The binder covered a mixed surface of helix, strand and loop on the bacterial large ribosomal subunit protein uL18. A basic strand ran along this site, and hydrophobic loop residues lay near the charged side chains of the helices.

Target sequence: MRYKRLKQSNRRRKYRVRKKVKGDSDRPRLSVYRSNKNITAQIIDDRSGVTLASASTMQEALKKDIGHGGNAEAAKTVGETLAKRASEVGIKLVRFDRGAYRYHGRVKALADAAREAGLVF

The starting design was an 85-residue minibinder: MSRIERYARLAEEIARELGIEARVREFRVPNIHIFVFKLRRRGETSYLTLYEYEGSVLVYKSWSEGDEVLEAEASPEAIEELLRQ

Computed backbone of the complex, before any changes:
């Protein structure tokens, strides 16, 4: 009773919060790849197959700021850089695709840093 | 003070009243103004993001662990509701 009544009340509010569909394919995909020594993240438009923004510990611009590409601090730098580059091309809302990786360690550090820098997922 | 700045101050006030630990960062580029609140509540990390483009302000709620994103047009009521989620 209380649960159903609450849902009905929320439907009628003009400021009602809208839930973005988790499987929505028109959100560009944030894809992460990691190895023992490096981490890479890309934002990909699955409709066209085009990479819209990317950041990687293998890129020369990032190597100067990163001593080792295989740790959480490197992952944070990649996440921050990706979010900045995404903002520059007008991307704010993405779909996170960690693939087979667990939401843990370096992948989590990358994701959290990207969120703290303004990317929404 | 712009609309998004007023909403950001309101979000800080409501978070404090609700006992939500919050850290805020601000980003400004041409035509886009963003505030990101990193929130900690009951051991959970989440984010409230205010995004202003062309005079319209949207507010988003997302979580560190999960795929769910909630979206609303910014208003005092929507900001409080999202902070309570």

All structures and binding effects described here were computational estimates that only experiments could confirm. Each mutant was made from, and compared with, the current lead, meaning the best design up to that point. All swaps were in the binder.

## Mutant 1: E71F and E81D

With E71F and E81D, computed binding went down sharply. Binder E71 had paired its backbone with target R18 and formed a salt bridge to target K20, while binder E81 rested on target Y15. The mutant could not be placed reliably on the target. Phenylalanine cannot form a salt bridge and aspartate has a shorter reach, so either swap may have contributed.

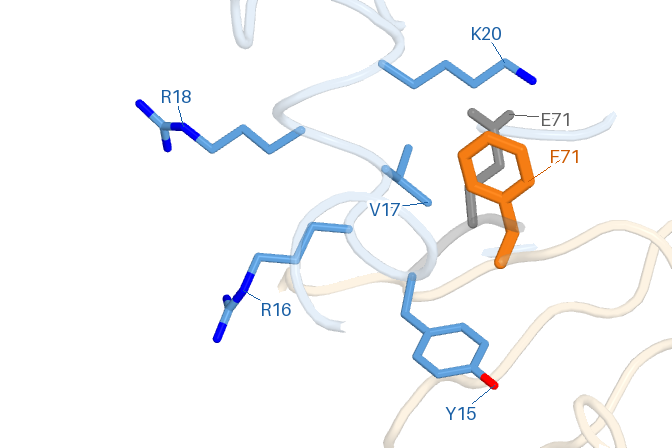
E71F, with the old side chain in gray, the new one in orange, and target Y15, R16, V17, R18 and K20 in blue. Dashes in these pictures mark polar contacts in a single prediction; the discussion ignores those that don't recur across predictions.

## Mutant 2: V29F and E65G

The V29F and E65G mutant scored above the starting design and became the current lead. On the binder's first strand, V29 had made no lasting contact, whereas the larger F29 lay against target K84, S87 and E88. In a binder loop, G65 exchanged packing against target Y103 for a backbone hydrogen bond to it. Binder G66 gained a backbone bond to target R115, and binder S64 lost its backbone bonds to Y103 and R115. Added packing, a more pliable loop, or both could explain the gain.

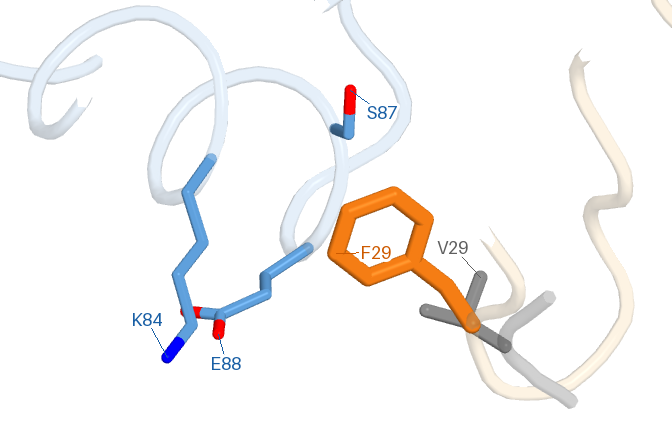
V29F beside target K84, S87 and E88.

## Mutant 3: N31R and G66S

Combining the loop swaps N31R and G66S left computed binding about level, so the current lead stood. Binder position 31 engaged the target with neither side chain, and S66 kept the backbone bond to target R115. Binder F29 lost touch with target K84, and binder E68 lost its salt bridge to target K19, at no evident net cost.

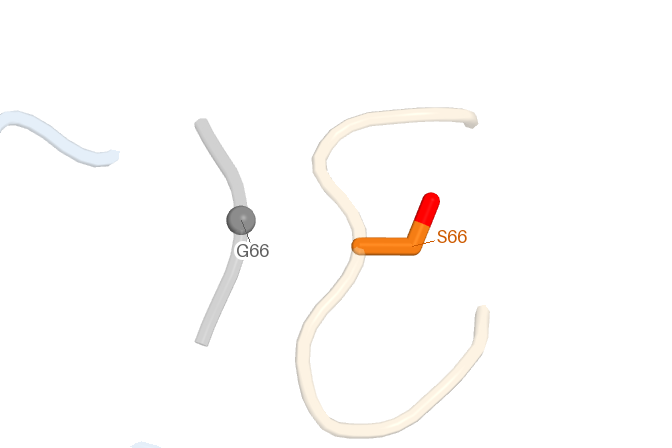
G66S, with no target residue near enough to be drawn.

## Mutant 4: N31R and Y47W

The mutant carrying N31R and Y47W scored about the same as the current lead and was not kept. On the binder's third strand, Y47 had rested against target R115 and E116, and the broader tryptophan also reached D112. Binder R31 again found no partner. The binder shifted, losing its E68 salt bridge to target K19 and its V69 contact with target L93, which may have offset the new packing.

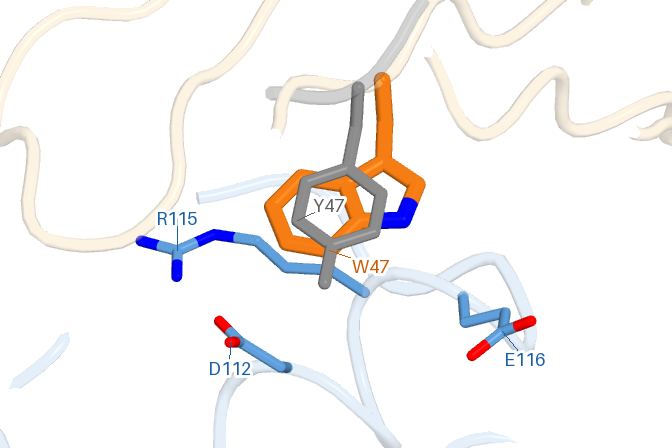
Y47W with target D112, R115 and E116.

## Mutant 5: S64M and E77F

After S64M and E77F, the design was predicted to bind far worse. Binder loop residue S64 had hydrogen-bonded to target Y103 and D112, but methionine, which lacks a hydroxyl, merely leaned on D112. On the binder's second helix, E77 had contacted target Y15, whereas F77 made no stable contact. Either loss could have mattered.

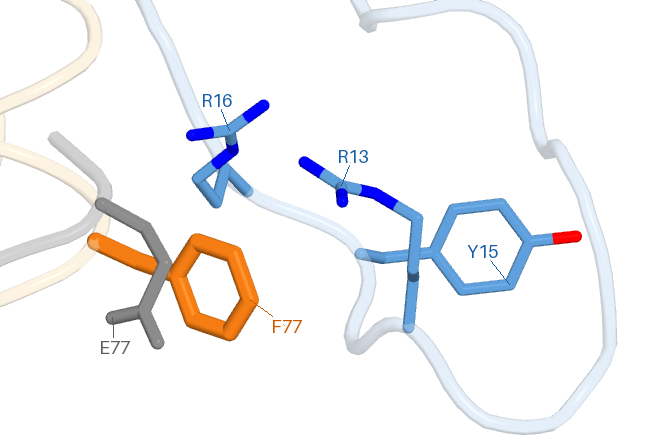
E77F near target R13, Y15 and R16.

## Mutant 6: L70N

L70N alone sent computed binding steeply down. On the binder's fifth strand, L70 had nestled against target V17 and K19, between binder residues that paired with the target's backbone. No dependable binding arrangement emerged for the mutant. The polar asparagine was probably a poor match for the valine and the hydrocarbon stem of the lysine.

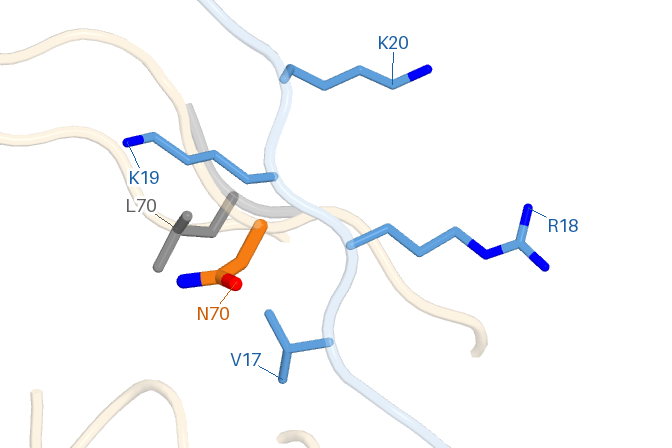
L70N, laid onto the earlier design's pose, with target V17, R18, K19 and K20.

## Mutant 7: F29R and Y47M

Together, F29R and Y47M scored far below the current lead. Binder F29 had covered target K84, S87 and E88, and binder Y47 had covered target R115 and E116. The mutant's position was too uncertain to assign new contacts. Removing both rings plausibly cost packing, and arginine may have been repelled by target K84.

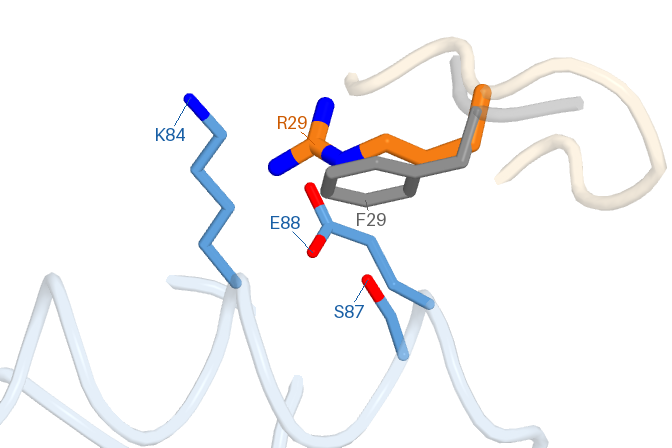
F29R alongside target K84, S87 and E88.

## Mutant 8: G66S

With G66S on its own, computed binding went up, and the swap was carried forward. Serine retained glycine's backbone bond to target R115, while binder F29 lost its contact with target K84, so the contacts did not explain the gain. Serine may have steadied the loop. The comparison with mutant 3 suggested that N31R had masked this benefit.

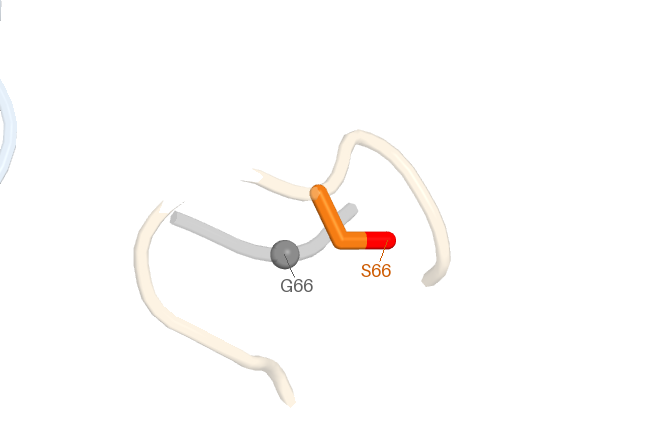
The G66S site, without any target residue in drawing range.

## Mutant 9: Y47N and D67W

The pair Y47N and D67W was predicted to bind much worse. Binder Y47 had lain against target R115 and E116, and binder loop residue D67 against target K22. The modelled complex became unreliable. Asparagine offered less packing surface than tyrosine, and tryptophan replaced a small acid beside a lysine, but their effects could not be separated.

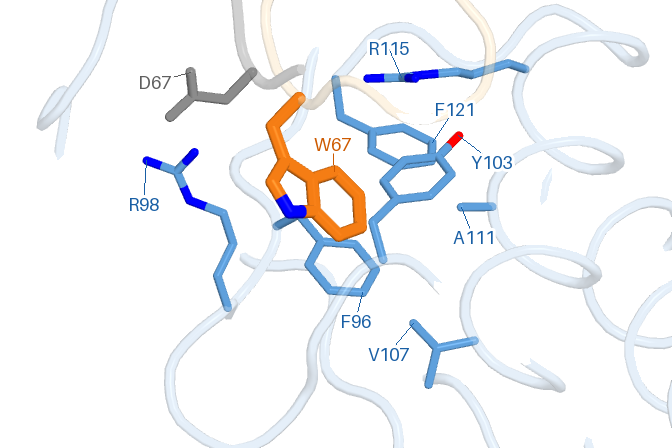
D67W with target F96, R98, Y103, V107, A111, R115 and F121.

## Mutant 10: F29I and V36M

Computed binding went far down with F29I and V36M. Binder F29 had contacted target S87 and E88, and V36, on the binder's second strand, had contacted target E116. The mutant had no well-defined placement. Both swaps preserved hydrophobicity, which pointed to shape, perhaps crowding by the longer methionine or loss of the flat ring.

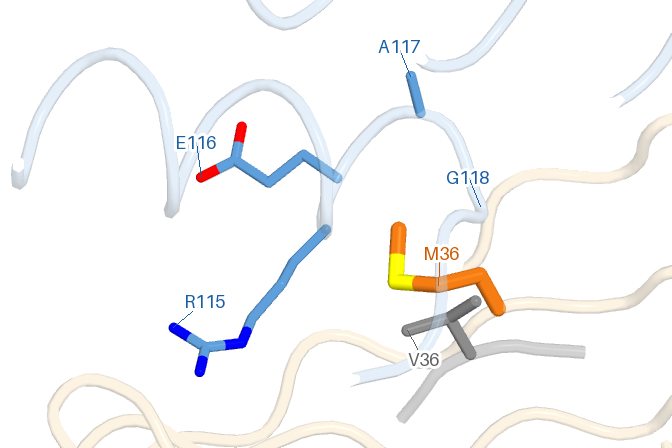
V36M beside target R115, E116, A117 and G118.

## Mutant 11: E13W and I32Q

The E13W and I32Q mutant scored far below the current lead. E13, on the binder's first helix, had formed a salt bridge to target R2, and I32, on its second strand, had grazed target S87 and G90. New contacts could not be established with confidence. Loss of the charge pair or a disturbance of the binder's own fold might have been responsible.

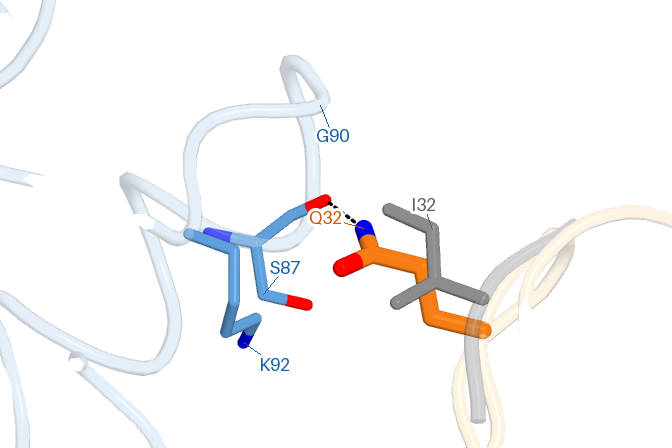
I32Q near target S87, G90 and K92.

## Mutant 12: E73I and E81T

Introducing E73I and E81T gave a design predicted to bind much worse. Binder strand residue E73 had brushed target R16, and binder helix residue E81 had both packed against and hydrogen-bonded to target Y15. Neither replacement held a contact. Binder R25 gained packing against target E116, but binder V69 lost target L93, and binder E71 lost its packing and salt bridge with target K20. Long acidic side chains seemed better suited to this basic region.

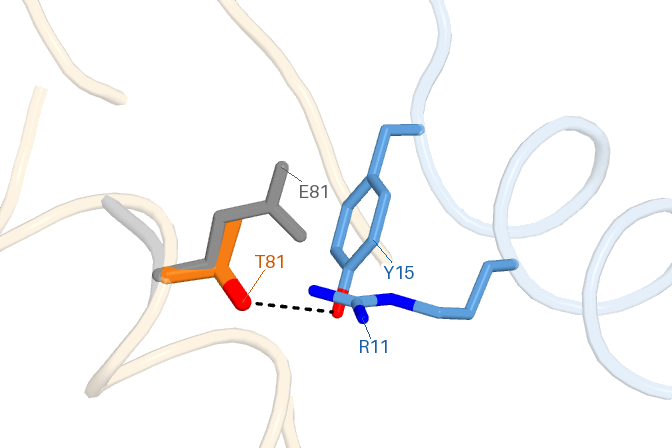
E81T with target R11 and Y15, the old binder laid onto the new pose.

## Mutant 13: I32A and G65E

With I32A and G65E, the design scored below the current lead. Alanine gave up the faint contact with target S87 and G90, and glutamate traded the backbone bond to target Y103 for packing. As the binder shifted, its F29 moved from target E88 to K84, its Y53 met target G90, and its S64 gained a backbone bond to target Y103. These gains apparently did not repay the backbone bonds lost from binder S66 to target R115 and from binder V69 to target K20.

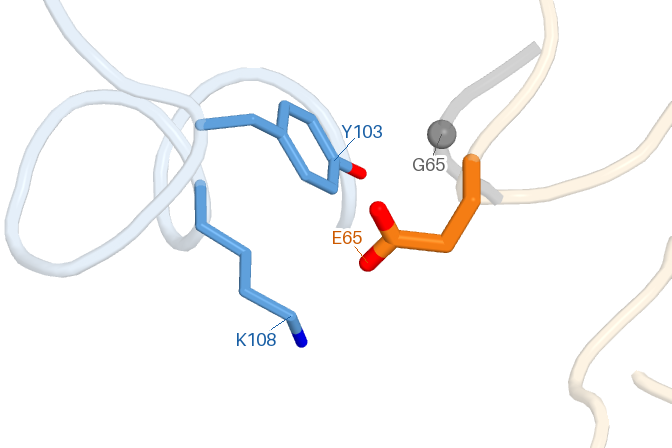
G65E with target Y103 and K108, the old binder overlaid on the new pose.

## Mutant 14: Y47W and S56E

Computed binding went up with Y47W and S56E, and both entered the current lead. Binder W47 lay against target D112 and R115, whereas tyrosine had touched R115 and E116. Position 56, on the binder's fourth strand, had no persistent contact before or after. The larger ring may have fitted the target helix better, or the added acid may have complemented a basic target, but neither swap was tested alone.

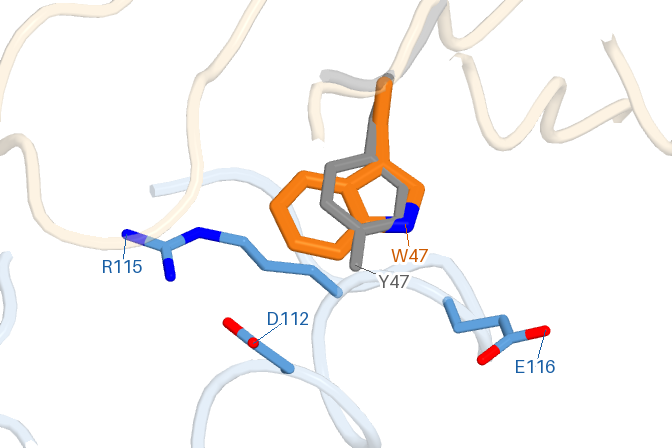
Y47W beside target D112, R115 and E116.

## Mutant 15: I14L and S62T

The I14L and S62T mutant was predicted to bind worse. Position 14, in the binder's first helix, remained out of steady contact. On its fourth strand, S62 had skimmed target R115 and F121, and threonine settled against F121 while binder V69 lost target V120. The extra methyl may have disturbed nearby packing, although an internal effect of I14L was also possible.

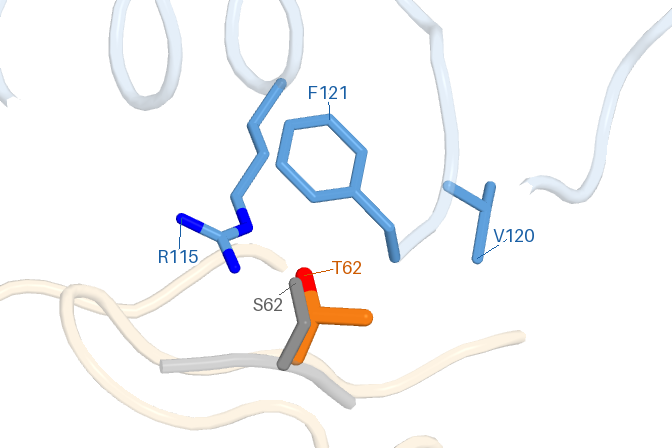
S62T with target R115, V120 and F121.

## Mutant 16: N31R

N31R by itself scored below the current lead. Neither side chain at this binder loop position held on to the target, so the contacts offered no explanation. Added positive charge may have been unfavorable near a basic protein, consistent with N31R offsetting gains in mutants 3 and 4.

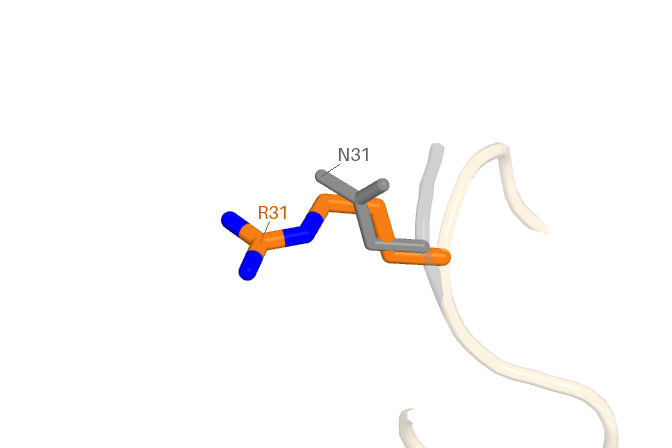
N31R, with no target residue close enough to show.

## The resulting design and the target's preferences

Mutant 14 was the best overall. It carried V29F, Y47W, S56E, E65G and G66S, and was predicted to bind far better than the start, with a confidently modelled interface.

Final sequence: MSRIERYARLAEEIARELGIEARVREFRFPNIHIFVFKLRRRGETSWLTLYEYEGEVLVYKSWSGSDEVLEAEASPEAIEELLRQ

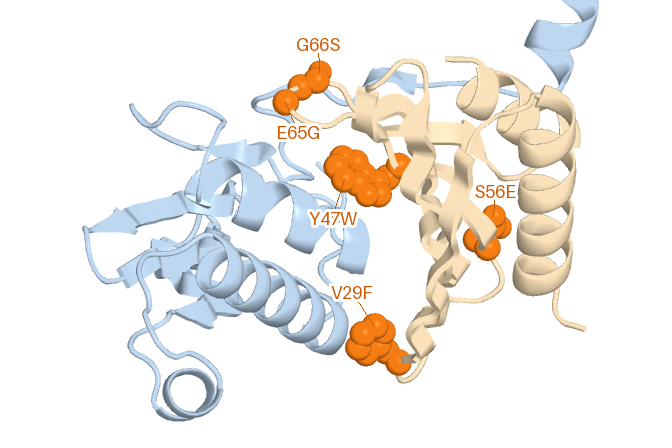
The whole final complex, with the target in pale blue, the binder in pale orange and side chains changed from the start as orange spheres.

The predictions favored a binder strand that paired with the target's backbone at R18 and K20. Along it, hydrophobic V69 covered target V120 and F121, hydrophobic L70 covered target V17 and K19, and acidic E71 formed salt bridges to target R18 and K20. The binder's second helix added glutamates at 77 and 81 against target Y15.

Across the binder's sheet, the favored designs had aromatic rings at 29, against target S87 and E88, and at 47, against target D112 and R115, although both arrived alongside other swaps. The binder's compact V36 and basic K38 met target E116. Its loop did best with small residues, S64, G65 and S66, hydrogen-bonding to target Y103, D112 and R115.

The clearest swaps to avoid were asparagine at binder position 70 and arginine at 31, each tested alone. Paired swaps argued more tentatively against removing the aromatic rings, enlarging the small loop residues, or replacing the glutamates that faced the target's basic strand and Y15.